# Editing a minibinder against an archaeal adenylate kinase

The target is an archaeal adenylate kinase: MNILLLGPPGSGKGTMAVRLQEEFGFIHLSTGNIFRSEMKNETELGLKAKGLIDAGILVPDDITIAMVKSHIKEGTNYLLDGFPRTIGQAEAFPHVDHVIYFEIAKDIVVKRFADRRTCEKEAHGYNLVTLPPKQEDVCDIDGSPLIQRKDDMPDVVSKRFEEYMEKTHPLAEFYRKKGILVSVDAAPAPDVVYEDVRKIVEGLL

The starting binder is: QSEEFKERFSNLMNLLFIFFDDDFDDPDDKESEEVSDIYDRLLALKDTGDEAELEEVLEALKAAIYANQ

The two are predicted to dock like this:
Amino acid sequence: MNILLLGPPGSGKGTMAVRLQEEFGFIHLSTGNIFRSEMKNETELGLKAKGLIDAGILVPDDITIAMVKSHIKEGTNYLLDGFPRTIGQAEAFPHVDHVIYFEIAKDIVVKRFADRRTCEKEAHGYNLVTLPPKQEDVCDIDGSPLIQRKDDMPDVVSKRFEEYMEKTHPLAEFYRKKGILVSVDAAPAPDVVYEDVRKIVEGLL
Amino acid sequence: QSEEFKERFSNLMNLLFIFFDDDFDDPDDKESEEVSDIYDRLLALKDTGDEAELEEVLEALKAAIYANQ
Repeated sequence: MNILLLGPPGSGKGTMAVRLQEEFGFIHLSTGNIFRSEMKNETELGLKAKGLIDAGILVPDDITIAMVKSHIKEGTNYLLDGFPRTIGQAEAFPHVDHVIYFEIAKDIVVKRFADRRTCEKEAHGYNLVTLPPKQEDVCDIDGSPLIQRKDDMPDVVSKRFEEYMEKTHPLAEFYRKKGILVSVDAAPAPDVVYEDVRKIVEGLL
Repeated sequence: QSEEFKERFSNLMNLLFIFFDDDFDDPDDKESEEVSDIYDRLLALKDTGDEAELEEVLEALKAAIYANQ
């Protein structure tokens, strides 16, 4: 069974993917890792893909599909990541059985990143609401200052969210119309979101 | 912006997400500052159409893609 996870930056879909692998034994099928493996091993498709990537040209869908198909075993459960990403790819790859779409409002994602703090020295992570430091702006572990990264600022996060939604919304609608998409509210805490995801996946297995 | 530029922009955005989608997924996890910088530079290009910067972003993206090979 092949499950596609969709969700904007900050939705937590990667955290849910890890938990699904741990509980249900799904294999994470990352298109990026497939491309890296094919290029490292200098396969015919890997060398073609490398030439296109080096020129900044999109790898044709037939190459990507052939690579992904060569990594899928019958009777194995996969979590798909990075592919399909376009309607053209989705039409050419009829092997997505279910889609879990992580819904979250932009203002919630913006707030999640705005509350993130990162230790200057070792990049230890904090969140002012969900995982606050013991002392304001001080890392609990090494005592170095906590900073807010430039890419966590509201305007950067908002722009990233909007770009993702512009590209992904048509794909989500494509799968919704096929009747294989289920939406999950990603606004709650990770354990709450996972309970919803877990129940959906149990019903599919 | 020209059709060629729009196509190249779209290609780079797709490459970024193919190789680094999970770097942006969890606000409580670390992500590479390098990858994050590439994303922001690329998004700025949508508005500016700066062809020289697009070439620099391509080289940075390739370097990031190949860093773990």

All structures and outcomes here are model predictions, and experiments could show something different.

## Mutant 1

Imagine changing only the binder's Asp40 to Leu. How would its predicted affinity compare?

It is higher, and this mutant becomes the best design so far. Asp40, in helix 2, forms a salt bridge with the target's Arg160. Leu instead packs against the target's Lys150 and Asp151, so nonpolar contact may be worth more here than the charge pair. In helix 1, the binder's Leu15 also moves from the target's Ile53 to Gly56 and Leu58.

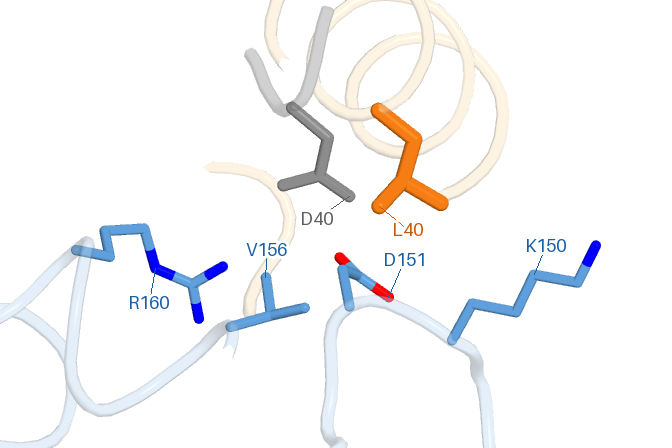
Asp40 to Leu near the target's Lys150, Asp151 and Arg160, with the old side chain gray, the new one orange and target residues blue. The close-ups each come from a single predicted structure, whose polar contacts are dashed; only those that persist from model to model count as bonds in the text.

## Mutant 2

Could Asn14 to Tyr, Phe19 to Glu, Pro27 to Asn and Ser36 to Gln together cost the binder some predicted grip?

Yes, the modelled grip loosens greatly. Phe19, in helix 1, lies against the target's Gly32, Phe35, Arg36, Met39 and Ile53. Glu trades that packing for a salt bridge to Arg36, a plausible culprit, though no edit is isolated. Nearby, Tyr14 gains a hydrogen bond to the target's Gln89. Asn27 in the loop has no steady contact, and Gln36 in helix 2 loses serine's hydrogen bonds.

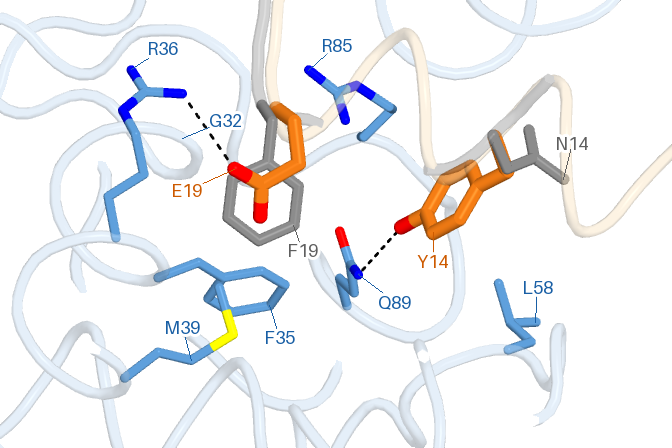
Phe19 to Glu and Asn14 to Tyr, with the target's Phe35, Arg36, Leu58 and Gln89.

## Mutant 3

Would the Asn11 to Trp mutant be preferred for engaging the target?

No, the best design so far is predicted to bind far better. In helix 1, Asn11 touches the target's Leu58, while Trp also reaches Gly56 and Ile57. However, the binder's Leu15 returns to the target's Ile53, and the binder's Phe19 loses the target's Gly32. The bulky ring may unseat its neighbours.

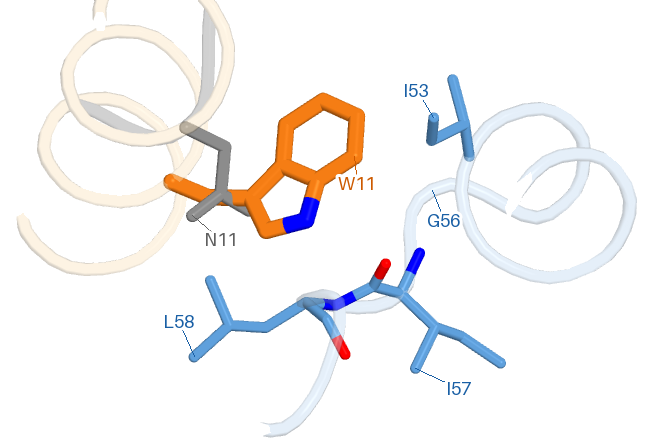
Asn11 to Trp beside the target's Gly56, Ile57 and Leu58.

## Mutant 4

Is Ser36 to Arg worth synthesizing if the goal is tighter binding?

Probably not, as predicted binding is about unchanged. Ser36, in helix 2, hydrogen-bonds to the target's Arg149 and Asp151. Arg forms salt bridges with the target's Asp151 and Asp152 but sits close to its Arg116 and Arg149, so attraction and repulsion may cancel.

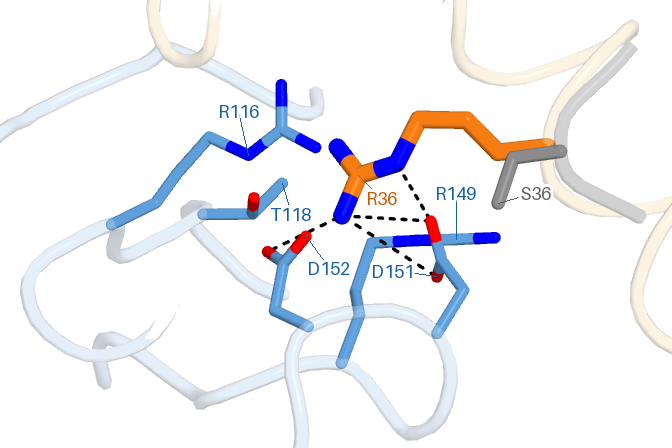
Ser36 to Arg among the target's Arg116, Arg149, Asp151 and Asp152.

## Mutant 5

Are Asp22 to Ser, Asp25 to Pro, Lys62 to Gly and Tyr66 to Met likely to strengthen binding?

No, they are predicted to weaken it. In the loop, Ser22 gains contact with the target's Pro9, but Pro25 gives up a salt bridge to its Arg160. In helix 3, Gly62 and Met66 both lose hydrogen bonds to the target's Asp54. Any of these losses could contribute.

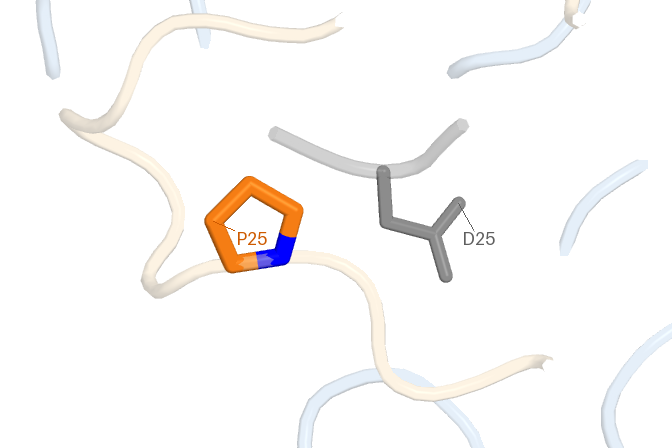
Asp25 to Pro, with the old binder laid onto the new pose and no target residue near enough to draw.

## Mutant 6

Suppose the binder carries Asp21 to Tyr and Lys62 to Glu. How would its predicted affinity compare?

It is lower. In the loop, Tyr21 removes a like-charge pairing with the target's Asp81 and contacts its Asp151 and Arg160. In helix 3, Glu62 replaces lysine's hydrogen bond to the backbone of the target's Asp54 with a negative charge beside that acid. This repulsion may outweigh the gains.

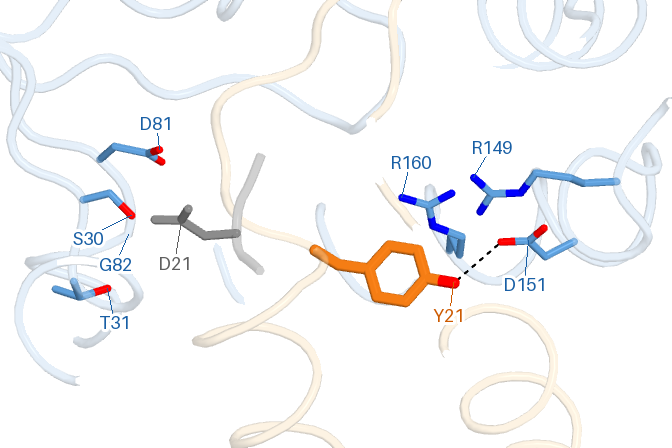
Asp21 to Tyr, with the target's Asp81, Asp151 and Arg160.

## Mutant 7

Could Phe24 to His and Asp28 to Asn loosen the modelled grip?

No, the predicted grip stays much as before. Both positions are in the loop. His24 swaps packing on the target's Arg160 for packing on its Phe113 and Arg116, perhaps an even trade. Neither Asp nor Asn at position 28 makes a steady contact.

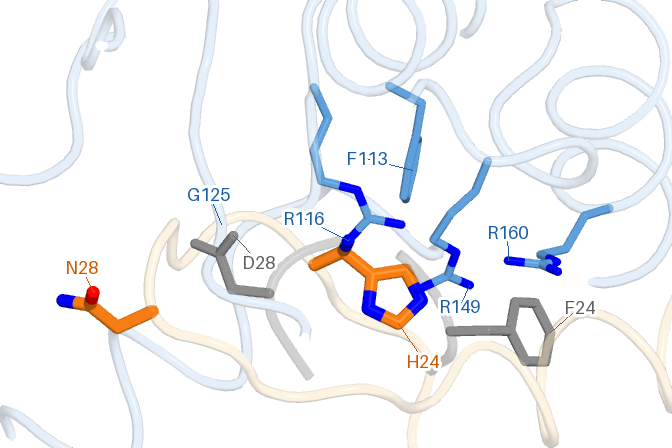
Phe24 to His and Asp28 to Asn near the target's Phe113, Arg116 and Arg160, with the old binder laid onto the new pose.

## Mutant 8

Would a mutant with Asn11 to Pro, Leu15 to Tyr, Phe19 to Ile and Asp26 to Glu be preferred?

No, it is predicted to bind far worse. Tyr15 gains hydrogen bonds to the target's backbone from Ile57 to Val59, and Glu26 in the loop gains one to the target's Thr15. But Ile19 keeps only the target's Phe35 and Arg36, and Pro11 may distort helix 1 despite its wider contact. The blame cannot be assigned to one edit.

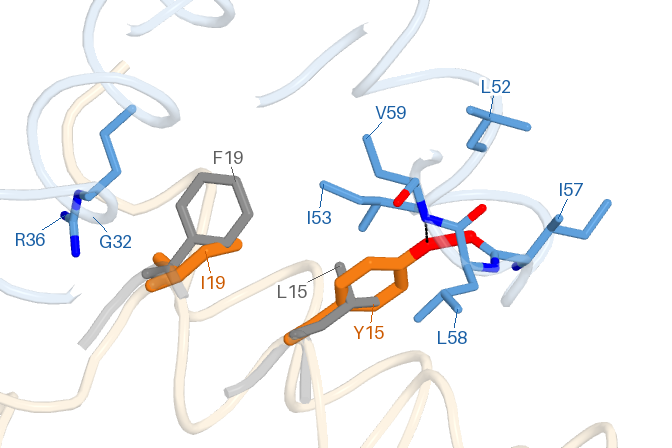
Leu15 to Tyr and Phe19 to Ile, with the target's Arg36, Ile53, Ile57 and Val59.

## Mutant 9

Is Asp22 to Ser alone worth making for tighter binding?

Probably not, since computed binding looks unchanged. Neither side chain holds a steady target contact from this loop position. That suggests the other edits account for the decline in mutant 5.

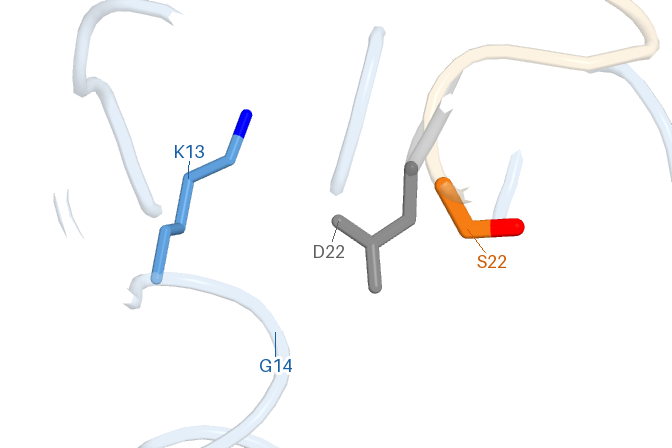
Asp22 to Ser near the target's Lys13 and Gly14.

## Mutant 10

Are Asn11 to Ile, Phe17 to Leu, Leu58 to Tyr and Lys62 to Glu likely to strengthen binding?

No, predicted binding weakens. In helix 1, Ile11 spreads over the target's Gly56 to Leu58 and Leu17 reaches its Arg85, but the binder's Leu15 and Phe19 lose the same contacts as in mutant 3. In helix 3, Tyr58 trades packing on the target's Gly56 for a hydrogen bond to its Ile53 backbone, and Glu62 again faces its Asp54. The shifted packing and the repulsion are both suspects.

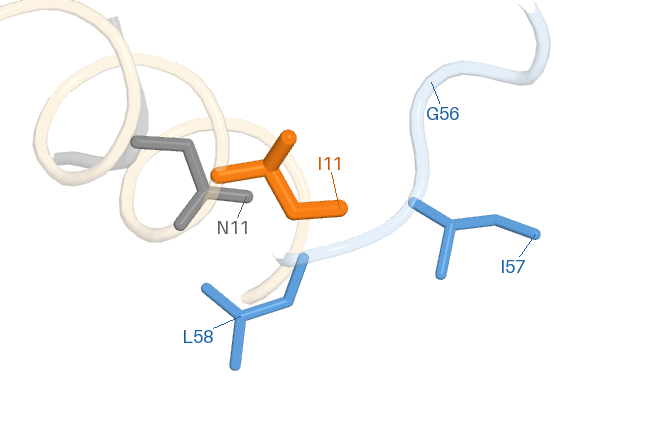
Asn11 to Ile beside the target's Gly56, Ile57 and Leu58.

## Mutant 11

Picture a binder that differs only by Lys30 to His. How would its predicted affinity compare?

It is roughly the same. Lys30, early in helix 2, has no steady partner. His touches the target's Gly125, apparently too small a gain to matter.

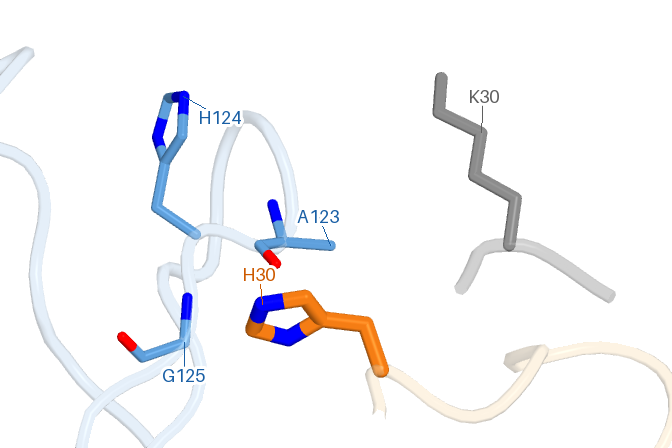
Lys30 to His near the target's Ala123, His124 and Gly125, with the old binder laid onto the new pose.

## Mutant 12

Could Leu15 to Glu cost the binder some predicted grip?

Yes, the modelled grip loosens. Leu15, in helix 1, rests on the target's Gly56 and Leu58, whereas Glu touches only its Ile53. This greasy patch probably offers nothing to repay stripping water from a charged group.

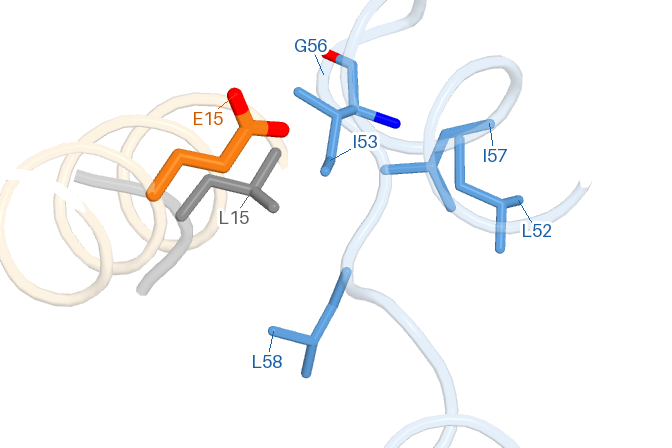
Leu15 to Glu, with the target's Ile53, Gly56 and Leu58.

## Mutant 13

Would Asn11 to Met with Tyr39 to Glu be preferred for engaging the target?

No, this mutant is expected to bind far worse. Met11 adds contact with the target's Gly56, but the binder's Leu15 and Phe19 shift as in mutant 3. In helix 2, Glu39 trades tyrosine's packing on the target's Val156 and Arg160 for a salt bridge to Arg160. Either edit could be responsible.

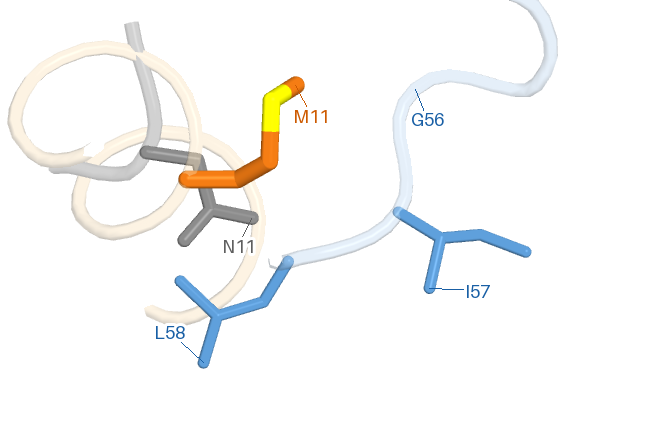
Asn11 to Met beside the target's Gly56, Ile57 and Leu58.

## Mutant 14

Is a mutant with Leu15 to Ile, Phe17 to Leu, Ser36 to Gly and Leu43 to Gln worth synthesizing?

Yes, it is predicted to bind better, and all four edits carry forward. In helix 1, Ile15 keeps the target's Gly56 and Leu58, while Leu17 only grazes its Arg85. In helix 2, Gly36 gives up serine's hydrogen bonds. Leu43 hardly reaches the target, but Gln hydrogen-bonds to the target's Lys159 and Glu163. An amide suits that charged pair, though its contribution is not isolated. The binder's Leu12 also settles on the target's Gly56.

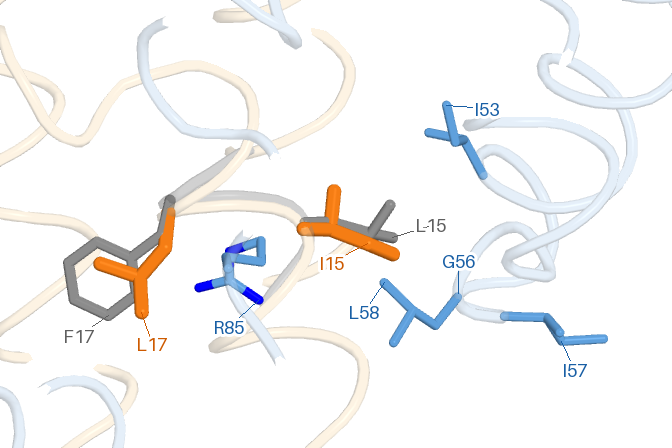
Leu15 to Ile and Phe17 to Leu, with the target's Gly56, Leu58 and Arg85.

## Mutant 15

Are Leu12 to Ser and Asp28 to Leu likely to strengthen binding?

No, they are predicted to weaken it greatly. In the best design so far, Leu12 in helix 1 covers the target's Gly56, and Asp28 in the loop now hydrogen-bonds to the backbone of the target's Gly125. Neither replacement keeps a steady contact, and either loss may matter.

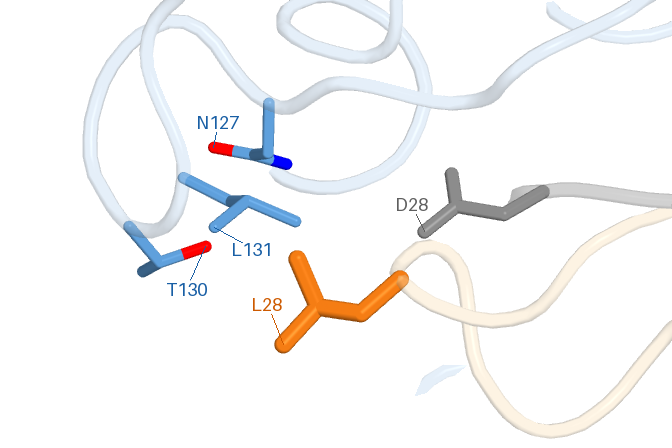
Asp28 to Leu near the target's Asn127, Thr130 and Leu131, with the old binder laid onto the new pose.

## Mutant 16

Imagine changing Phe19 to Arg and Glu33 to Trp. How would the predicted affinity compare?

It is much lower. Arg19 retains only the target's Phe35, and the binder's neighbouring Ile18 loses its hold on the target's Gly32 and Phe35. In helix 2, Trp33 leaves the target's Arg149 for its Thr118 and Ile147. Putting a charge into helix 1's hydrophobic contact seems the likelier cause.

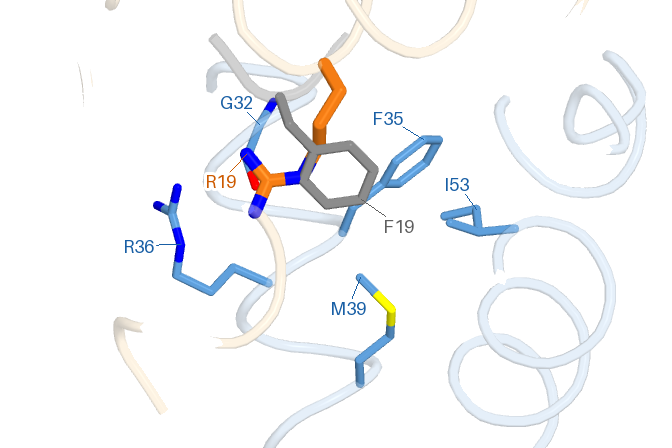
Phe19 to Arg, with the target's Phe35, Arg36, Met39 and Ile53.

## Mutant 17

Could Phe20 to Trp and Glu33 to Arg cost the binder some predicted grip?

No, the modelled grip tightens, and both edits are kept. In the loop, Phe20 only brushes the target's Arg36, while Trp lies against its Arg160. In helix 2, Glu33 just packs on the target's Arg149. Arg keeps that contact and hydrogen-bonds to the target's Thr118 and the backbone of Cys119 and Glu120, which suits a long hydrogen-bond donor. The binder's Asp22 also switches its salt bridge from the target's Lys13 to Arg116 and Arg149. Neither edit can take sole credit.

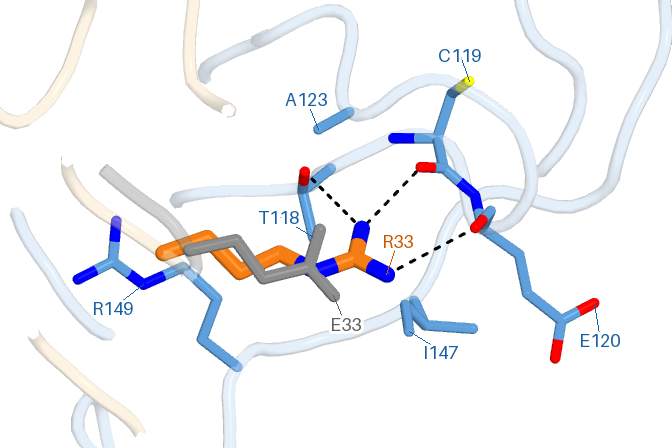
Glu33 to Arg, with the target's Thr118, Cys119, Glu120 and Arg149.

## The resulting design

Mutant 17 is the best overall, with a confidently modelled interface and far better predicted binding than the starting design. It combines the edits of mutants 1, 14 and 17.

Its sequence is: QSEEFKERFSNLMNILLIFWDDDFDDPDDKESREVGDIYLRLQALKDTGDEAELEEVLEALKAAIYANQ

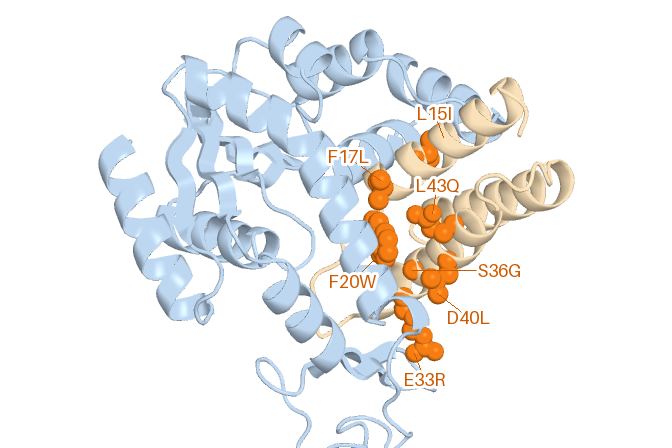
The whole final complex, with the target pale blue, the binder pale orange and side chains that differ from the start as orange spheres.

## What this target wants

The predictions favor a hydrophobic face on helix 1. The binder's Phe19 covers the target's Phe35, Met39 and Ile53, with Ile18 alongside, while Leu12 and Leu or Ile at position 15 meet the target's Gly56 to Leu58 loop. Every mutant that replaces Phe19 or Asn11 fares worse, although only Asn11 to Trp is tested alone.

On helix 2, they favor Leu over Asp at position 40, beside Tyr39. With less certainty, because these edits come in groups, they favor hydrogen bonding from Arg33 and Gln43, Trp20 in the loop against the target's Arg160, and Lys62 and Tyr66 in helix 3 beside the target's Asp54.

The predictions argue against charge at binder positions 15 and 19, a bulky ring at 11 and, probably, an acid at 62. Extra contacts are no guarantee: several mutants gain salt bridges or hydrogen bonds, yet are predicted to bind worse when the hydrophobic packing is disturbed.